# Designing an antibody Fv against a fungal CHY-type domain protein

The surface this antibody covers on its target, a fungal CHY-type domain-containing protein, is a short helix and nearby loops, where charged side chains surround a hydrophobic patch. Every structure and change in binding described here is computed, and none is confirmed by measurement.

Target sequence: MASQSRSISSPPSPKAQTQSSDPQPTIHGISLTPLTQCAHWHSPLDIIAVKHACCRKFYACISCHNALETDHKPRVWEKKNWEEKAVFCGKCKRIWSVREYVNGENEEDGTPRCGDCGAGWNPGCKKHWGLYFDLEGGL

Starting design: VH: EVQLVQSGAEVKKPGESLKISCKGSGYTFRFSETGWVRQMPGKGLEWMGIIDPLDSETRYSPSFQGQVTISADKSISTAYLQWSSLKASDTAMYYCARLRVIGGQYWIDIWGQGTMVTVSS VL: DIQMTQSPSTLSASVGDRVTITCRASQSISDALAWYQQRPGKAPKLLIYKASTLKSGVPSRFSGSGSGTEFTLTISSLQPDDFATYYCQHFDSSTKQATFGQGTKVEIK

In silico complex, binder last:
């Protein structure tokens, strides 16, 4: 476990959030913040966790998944399963379907946003969508 | 600037074939479903069907199943509506529209400008 | 399946009037209702989704309300550009079918 690199995100969200008590998934990852930011990448907008098609567990990032799941390879969500609720907003704790997330180009400032709470999400995550979702329709 | 641009007006005779197009721009076309809506002269809006350009999965309104073909070419961001044999009753304005999922529900948020199809002998 | 019935079919009004259009669903659709405006010769334009949420750029004189089977679109002070036909619409996400109301034409008095 050698190459853990840390960007120290400044932190604190002392602000109490009222959270839904049902259904809250367990979010897996290394050194998580309350907003699901992990040790591998820190941006104020890195607040999404994704359920992985291979194991159906939520991870803060693909590197966290691969470090913690050593008995299988990651799989992508095929289009037929895009109605699965697999995208967790770290701010409001609501879970979105893959389709709603992939549809979501909220262009007010070019930043993807949670449709429920309006929190900005890191637009750079789109570069890694192919690690989670089948973007070519099985071709 | 998200937009849908449709092919131009068509004047046809009964029995002829026709394929009209709808090109999406300003968004990633293959990630959003595209629908088709008919409006006969002086009448309201009628749902025809929907296609997912990612894998070409289609769902037709029962009134239009077997009457038209909906297709897409995701490589050029274009959806199509097609008749193999037009009837005079196909005279109408045809709109394409983009659908989005917001709050777990589908919404038509952007419409094309429409394609007028006139079928007369 | 689900039918959408609008009333009135036609409405005459003057600039400045408060206008109310109703839409009834044949069974509960929760808040899964949208309102569209269609000016003569133009494509429809989304005004309101999720029963009461204004689309960005829509003037605040438009408002929507209702849930279940009864919905209203209100224009608080009618403007010249508001003389148009208005449609309510429900989309059934499971069948991927849209149902439109028959439309309400708002005409100058």
């Amino acid at each position: 476990m050698a190459s853990q690199s840390r960007s120290i995100s400044s932190p604190p969200s002392p602000k109490a959030q009222t959270q839904s008590s049902d259904p809250q998934p367990t979010i897996h990852g290394i050194s998580l913040t309350p907003l699901t930011q992990c040790a591998h990448w820190h941006s104020p907008l890195d607040i999404i966790a994704v359920k992985h098609a291979c194991c159906r567990k939520f991870y803060a990032c693909i590197s966290c998944h691969n470090a913690l799941e050593t008995d299988h390879k990651p799989r992508v969500w095929e289009k037929k399963n895009w109605e699965e609720k697999a995208v967790f907003c770290g701010k409001c704790k609501r879970i979105w379907s893959v389709r709603e997330y992939v549809n979501g180009e909220n262009e007010e400032d070019g930043t993807p946003r949670c449709g429920d709470c309006g929190a900005g999400w890191n637009p750079g995550c789109k570069k890694h969508w192919g690690l989670y979702f089948d973007l070519e329709g099985g071709l | 600037e998200v937009q849908l641009v449709q092919s131009g007006a068509e004047v046809k005779k009964p029995g002829e074939s026709l394929k009209i197009s709808c090109k999406g721009s300003g968004y990633t076309f293959r990630f959003s479903e595209t629908g088709w809506v008919r409006q006969m002269p002086g009448k309201g809006l009628e749902w025809m069907g929907i296609i997912d350009p990612l894998d070409s999965e289609t769902r037709y309104s029962p009134s239009f199943q077997g009457q038209v073909t909906i297709s897409a070419d995701k490589s050029i961001s274009t959806a199509y509506l097609q008749w193999s044999s037009l009837k005079a009753s196909d005279t109408a304005m045809y709109y394409c529209a983009r659908l989005r999922v917001i709050g777990g529900q589908y919404w038509i948020d952007i419409w094309g400008q429409g394609t007028m199809v006139t079928v007369s002998s | 399946d689900i039918q959408m019935t609008q009333s009135p079919s036609t409405l005459s009004a003057s600039v400045g009037d408060r206008v109310t259009i109703t839409c009834r669903a044949s069974q509960s659709i929760s808040d899964a209702l949208a309102w569209y405006q269609q000016r003569p010769g133009k494509a429809p334009k989304l005004l309101i989704y999720k029963a009461s949420t204004l689309k960005s750029g829509v003037p605040s004189r438009f408002s929507g309300s209702g849930s279940g089977t009864e919905f209203t679109l209100t224009i608080s002070s009618l403007q010249p550009d508001d003389f148009a036909t208005y449609y309510c619409q429900h989309f059934d996400s499971s069948t991927k079918q849209a149902t439109f109301g028959q439309g309400t034409k708002v005409e100058i008095k």

Binder residues are marked HC (heavy chain) or LC (light chain) and numbered sequentially along each chain; unmarked residues are the target's. Each variant is made from, and compared with, the reference: the best design so far, initially the starting one.

## HC F to L at position 31, E to T at 57, Y to E at 106

HC F31 packs against V102, W129 and L135, HC E57 pairs with K79, and HC Y106 hydrogen-bonds to R99. Does predicted binding rise?

Result: No, it falls sharply. The variant has no reliable pose. Shrinking a hydrophobic side chain and removing a salt bridge could both contribute.

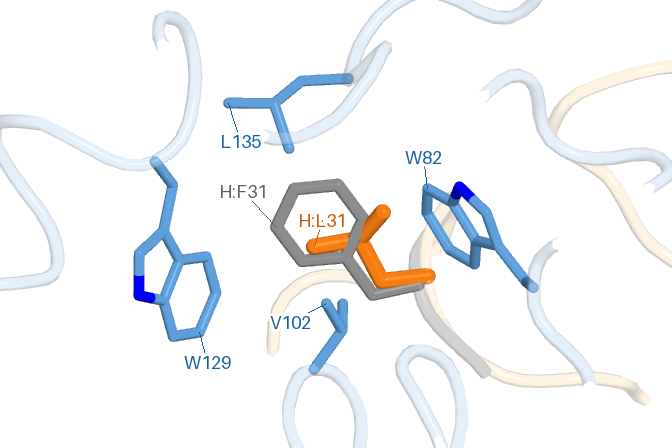
HC F to L at position 31, overlaid on the reference pose near V102, W129 and L135, with the old side chain gray, the new orange and target residues blue. Dashes in these pictures mark polar contacts in a single prediction; the discussion ignores those that don't recur across predictions.

## HC L to K at position 54, V to N at 101, I to Y at 102

HC L54 rests against K79, W82 and L135 through G137, HC V101 lies on R99 and E100, and HC I102 grazes E100. Is modelled binding weaker or stronger?

Result: Much weaker. No dependable placement emerges. Two nonpolar packing residues become polar, and the lysine may also repel K79.

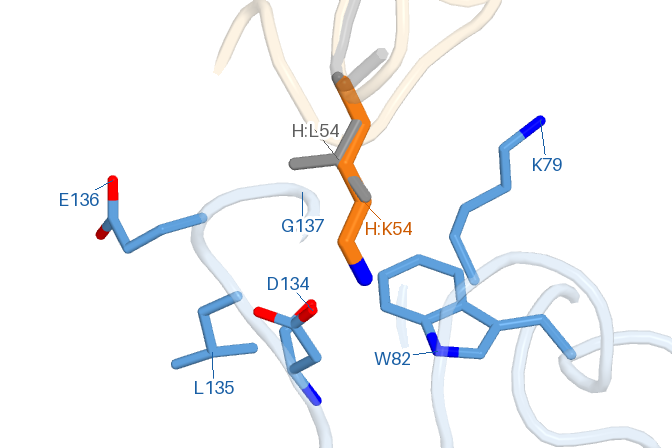
HC L to K at position 54, overlaid on the reference pose near K79, W82 and L135.

## HC D to I at position 109

HC D109, in CDR-H3, has no lasting target contact. If only predicted improvements are worth keeping, does this variant qualify?

Result: It qualifies and becomes the reference. HC I109 packs against E107, while HC R98 and HC R100 gain hydrogen bonds to the backbone of N103, and HC R98 also to that of E105. Removing a negative charge probably lets this acidic loop settle closer.

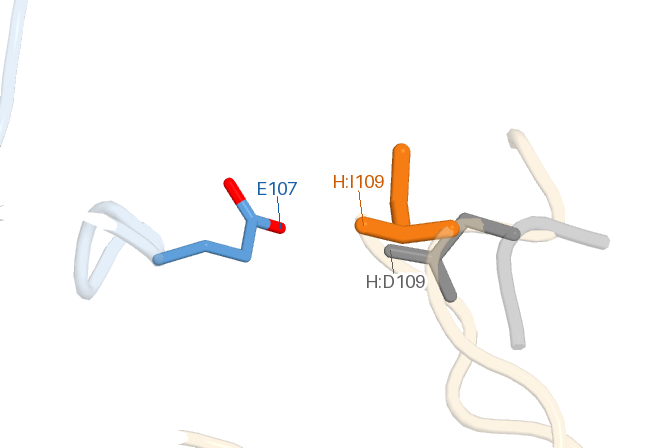
HC D to I at position 109, beside E107.

## HC F to M at position 31, S to T at 32, L to I at 54, G to L at 103

HC F31 now touches W129 and L135, HC S32 brushes N103, and HC L54 sits by K79 and W82. The backbone of HC G103 hydrogen-bonds to E100. What happens to predicted affinity?

Result: It rises, and all four mutations are carried forward. HC M31 additionally reaches W82 and V102, HC T32 hydrogen-bonds to N103, HC I54 adds L135, and HC L103 meets W96. Fuller hydrophobic packing is a plausible reason, though no single mutation can be credited.

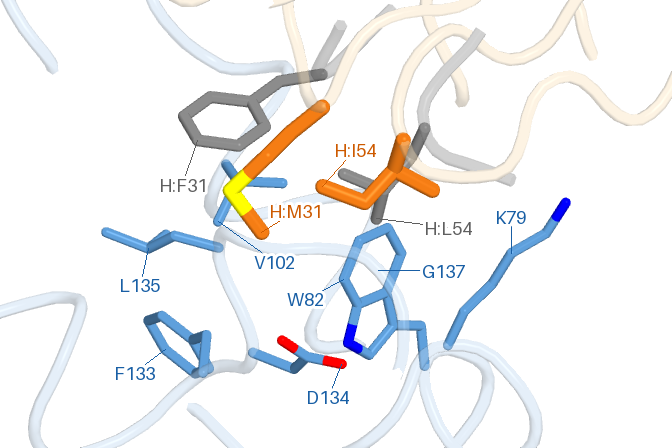
HC F to M at position 31 and L to I at 54, with K79, W82, V102 and L135.

## HC I to P at position 54, R to T at 98, V to I at 101, G to R at 104

HC I54 packs around W82, HC R98 bonds to the backbone of N103 and E105, HC V101 lies on R99 and E100, and HC G104 bonds to E100. Does computed binding go up?

Result: No, it drops steeply. The pose becomes uncertain. Adding proline and removing glycine may distort the loops, and threonine probably cannot match arginine's reach.

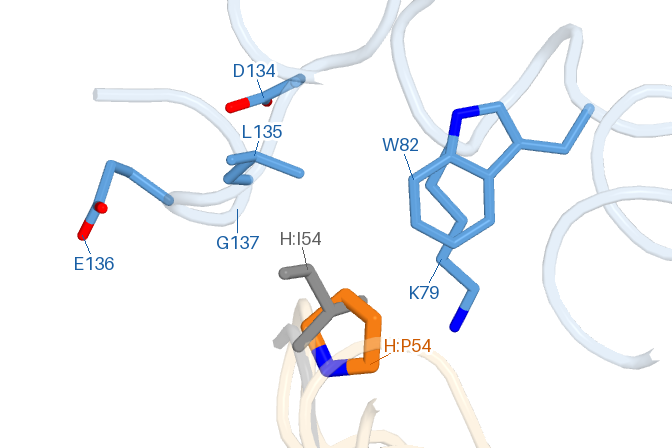
HC I to P at position 54, overlaid on the reference pose near K79, W82 and L135.

## HC T to H at position 28, M to L at 31, L to N at 99; LC K to H at 55

HC T28 hydrogen-bonds to E105 and K126, HC M31 occupies the hydrophobic patch, HC L99 skims N103, and LC K55 pairs with E107. Is binding predicted to weaken or strengthen?

Result: It weakens greatly. No trustworthy pose remains. Branched leucine may fit the patch less well than flexible methionine, while mostly neutral histidine is a poorer partner for E107.

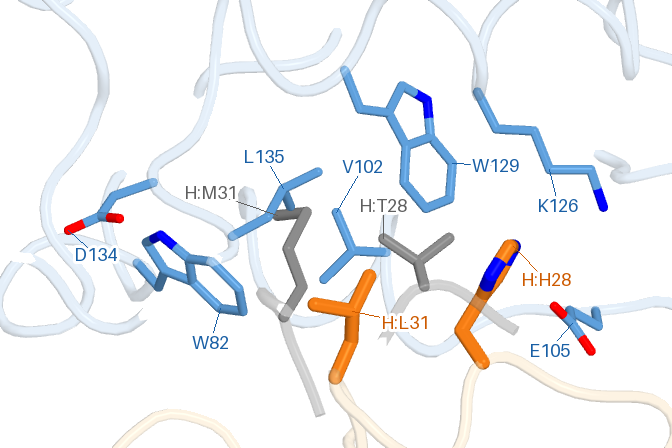
HC M to L at position 31 and T to H at 28, with V102, E105, K126 and W129.

## HC R to Y at position 100

HC R100 hydrogen-bonds to the backbone of N103, packs on N103 and G104, and forms a salt bridge with E107. Does this variant earn a place by improving predicted binding?

Result: No, binding falls far. The complex cannot be placed with confidence. Tyrosine cannot supply the positive charge, which this reference seems to lean on.

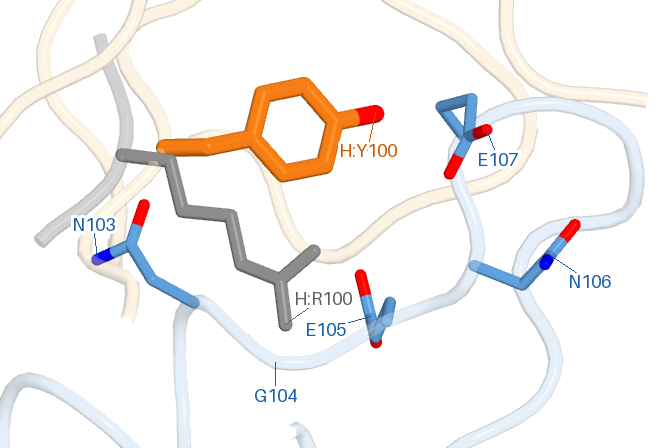
HC R to Y at position 100, beside N103, G104 and E107.

## HC Y to L at position 27, D to R at 55, L to F at 103

HC Y27 lightly touches E105 and K126, HC D55 pairs with K79, and HC L103 rests on W96. How does modelled affinity respond?

Result: It is much lower. The binding mode is unresolved. The charge reversal facing K79 is a natural suspect, but is not tested alone.

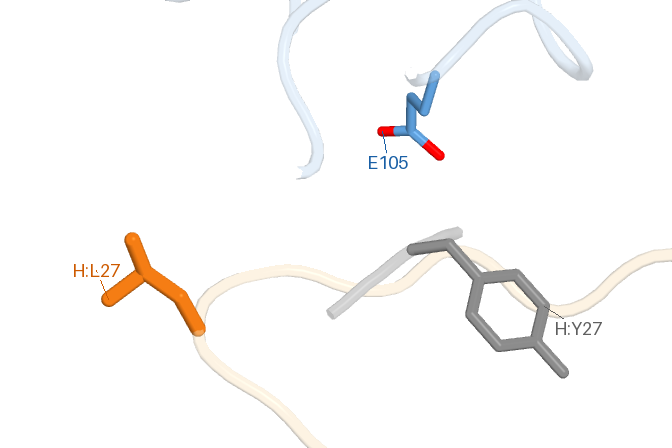
HC Y to L at position 27, overlaid on the reference pose near E105.

## HC I to T at position 54, E to K at 57, R to Y at 100, V to E at 101

HC I54 and HC V101 provide nonpolar packing, while HC E57 pairs with K79 and HC R100 with E107. Is there a rise in predicted binding?

Result: No, there is a large fall. No convincing pose forms. The change at HC 100 already does this alone, and placing like charges near K79 and E100 is unlikely to help.

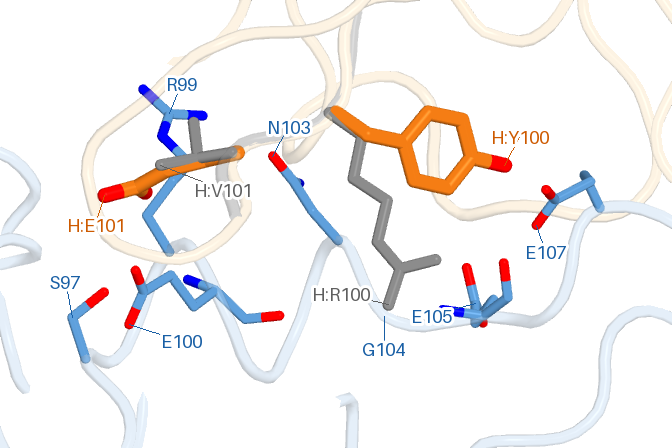
HC R to Y at position 100 and V to E at 101, overlaid on the reference pose near R99, E100 and E107.

## HC E to W at position 33, I to T at 102; LC S to E at 94

HC E33 forms a salt bridge with R99, HC I102 grazes E100, and LC S94 makes no consistent contact. Does computed binding loosen or tighten?

Result: It tightens, and this variant is the new reference. HC W33 packs on R99, HC T102 only brushes W96 and E100, and LC E94 stays clear. Elsewhere, HC V2 gains E108 and D109, while HC M31 loses W129 and L135. An aromatic ring can suit arginine through cation–π attraction, but the gain belongs to the three mutations together.

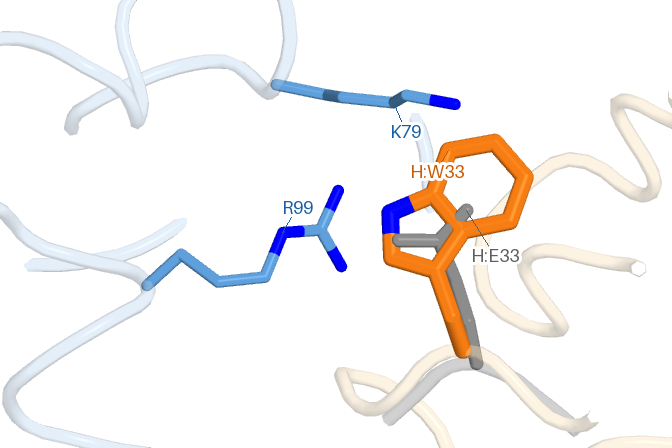
HC E to W at position 33, with K79 and R99.

## HC R to Y at position 100, on the updated reference

Here HC R100 bonds to the backbone of both N103 and E105 and pairs with E107. Does the mutation count as a predicted improvement?

Result: It does not; binding goes down. HC Y100 still packs on N103, but the hydrogen bonds and salt bridge vanish. Their loss probably explains the decline, which is milder in this background.

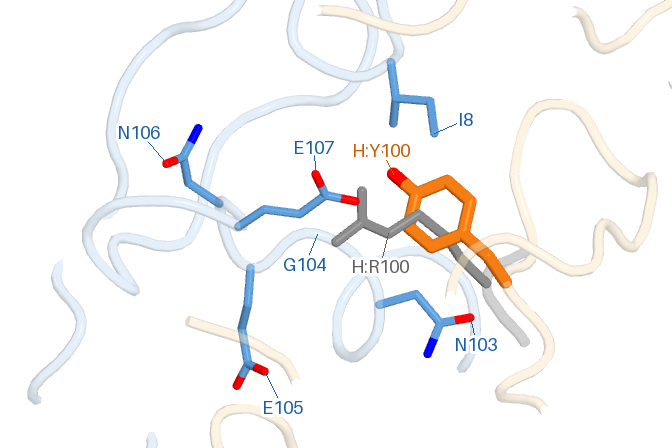
HC R to Y at position 100, with N103, E105 and E107.

## HC R to N at position 98

HC R98 hydrogen-bonds to the backbone of E105. What does the mutation do to expected affinity?

Result: It lowers it. HC N98 keeps no stable target contact. Asparagine is probably too short, and it offers the acidic loop no countercharge.

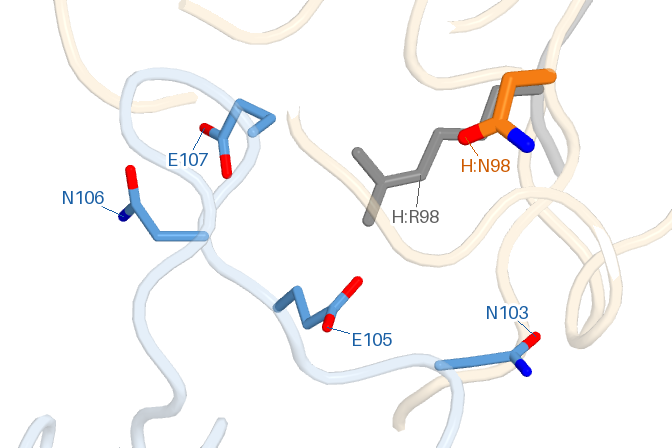
HC R to N at position 98, near N103, E105 and E107.

## HC R to K at position 30, T to I at 32, D to I at 52, V to T at 101

HC R30 engages L135 and E136, HC T32 bonds to N103, HC D52 pairs with K79 and R99, and HC V101 packs on R99. Does modelled binding improve?

Result: No, it declines heavily. The placement is unreliable. The isoleucines can make neither the side-chain hydrogen bond nor the salt bridges, which may outweigh the two gentler swaps.

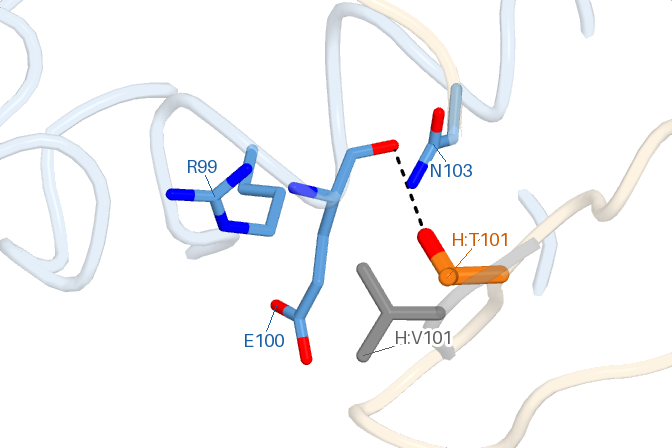
HC V to T at position 101, with R99, E100 and N103.

## HC R to S at position 30, D to Y at 55, L to N at 103, G to F at 104

HC R30 pairs with E136 and HC D55 with K79. HC L103 touches W96 and, like HC G104, bonds to E100 through its backbone. Is the predicted interaction weaker or stronger?

Result: Far weaker. No firm pose is found. Charge pairing is removed at both sites, and phenylalanine may crowd the tip of CDR-H3.

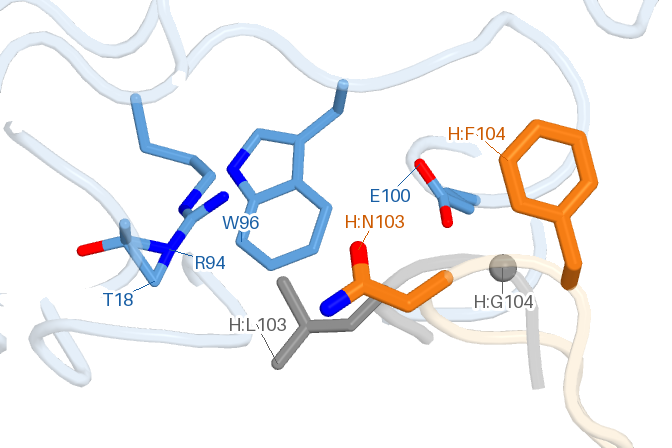
HC G to F at position 104 and L to N at 103, overlaid on the reference pose near R94, W96 and E100.

## HC D to Y at position 55

HC D55 packs against K79 and forms a salt bridge with it. Is this variant worth keeping for its predicted binding?

Result: No, binding goes down sharply. This mutation alone leaves the pose in doubt, so it could account for the previous result. K79 appears to favor a compact acid here.

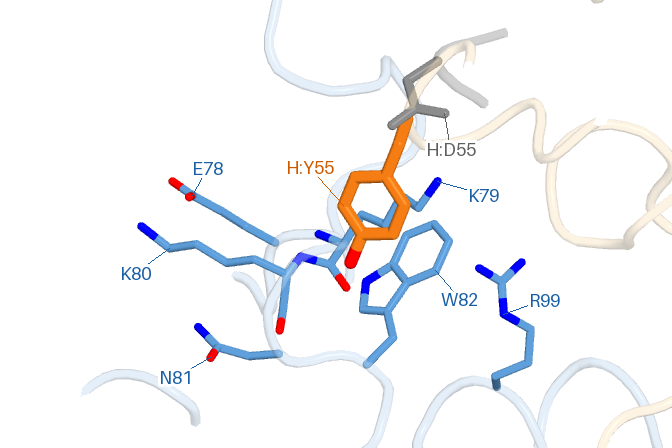
HC D to Y at position 55, overlaid on the reference pose near K79, W82 and R99.

## HC P to N at position 53, R to Y at 100, W to F at 107

HC P53 and HC W107 have no persistent target contacts, whereas HC R100 holds N103, E105 and E107. Where does computed affinity go?

Result: It stays about level, and the reference stands. HC Y100 packs on N103 and G104, and HC R98 gains a bond to the backbone of N103. The other two mutations seem to offset the loss of arginine, although neither touches the target and the contacts do not show how.

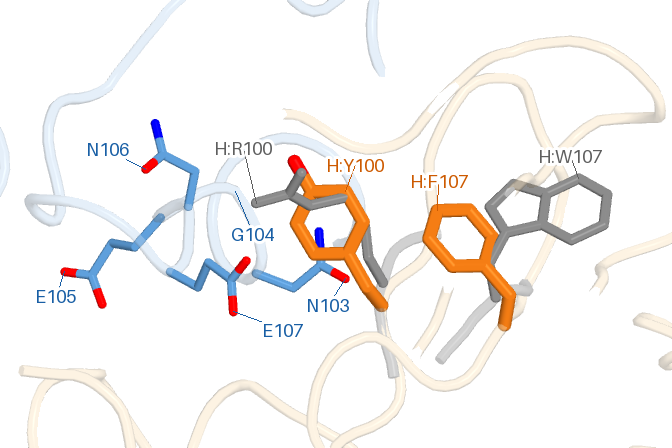
HC R to Y at position 100 and W to F at 107, with N103, G104 and E107.

## HC P to N at position 53, R to Y at 100; LC A to S at 32

HC R100 again starts paired with E107, while HC P53 and LC A32 make no regular contact. Does predicted binding increase?

Result: No, it decreases. HC Y100 hydrogen-bonds to the backbone of G104, but the salt bridge is absent. Comparison with the previous variant suggests that HC F107 helps or LC S32 hurts; the contacts do not settle which.

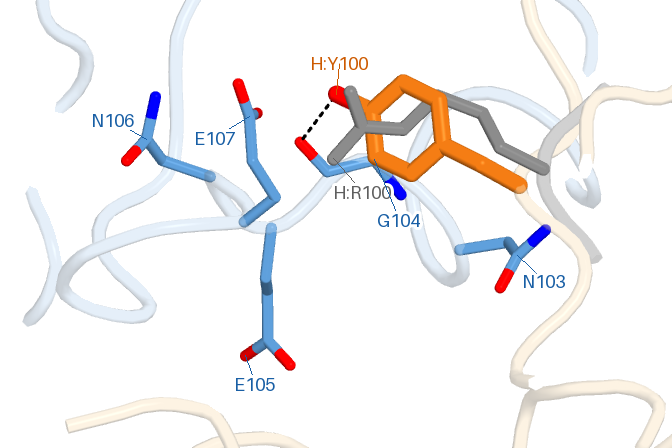
HC R to Y at position 100, near N103, G104 and E107.

## The overall best design

The best design carries HC M31, T32, W33, I54, T102, L103 and I109, plus LC E94. It has a confidently modelled interface and is predicted to bind far better than the starting design.

Final sequence: VH: EVQLVQSGAEVKKPGESLKISCKGSGYTFRMTWTGWVRQMPGKGLEWMGIIDPIDSETRYSPSFQGQVTISADKSISTAYLQWSSLKASDTAMYYCARLRVTLGQYWIIIWGQGTMVTVSS VL: DIQMTQSPSTLSASVGDRVTITCRASQSISDALAWYQQRPGKAPKLLIYKASTLKSGVPSRFSGSGSGTEFTLTISSLQPDDFATYYCQHFDSETKQATFGQGTKVEIK

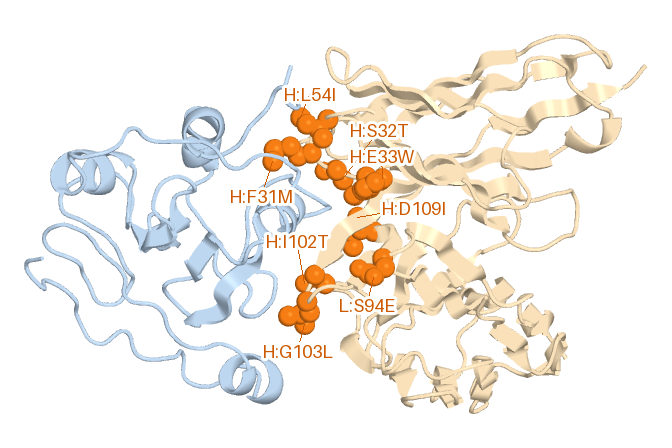
The final complex, with the target pale blue, the binder pale orange and side chains that differ from the start as orange spheres.

## What the target wants

At the acidic loop from E105 to D109, the predictions favor long, positive side chains at HC 98 and HC 100, and isoleucine over aspartate at HC 109. Around K79 they favor acids, most clearly HC D55, with HC D52 and HC E57 alongside.

Between these charged regions, the preferred design packs HC M31 against W82 and V102, HC I54 against W82 and L135, HC W33 and HC V101 against R99, and HC L103 against W96. HC T32 hydrogen-bonds to N103. Support for these residues comes only from grouped mutations.

The predictions argue against tyrosine at HC 55, asparagine at HC 98 and, in most backgrounds, tyrosine at HC 100. More tentatively, they disfavor positive charge facing K79, leucine at HC 31, polar residues at HC 54 or HC 101, and bulk at HC 104.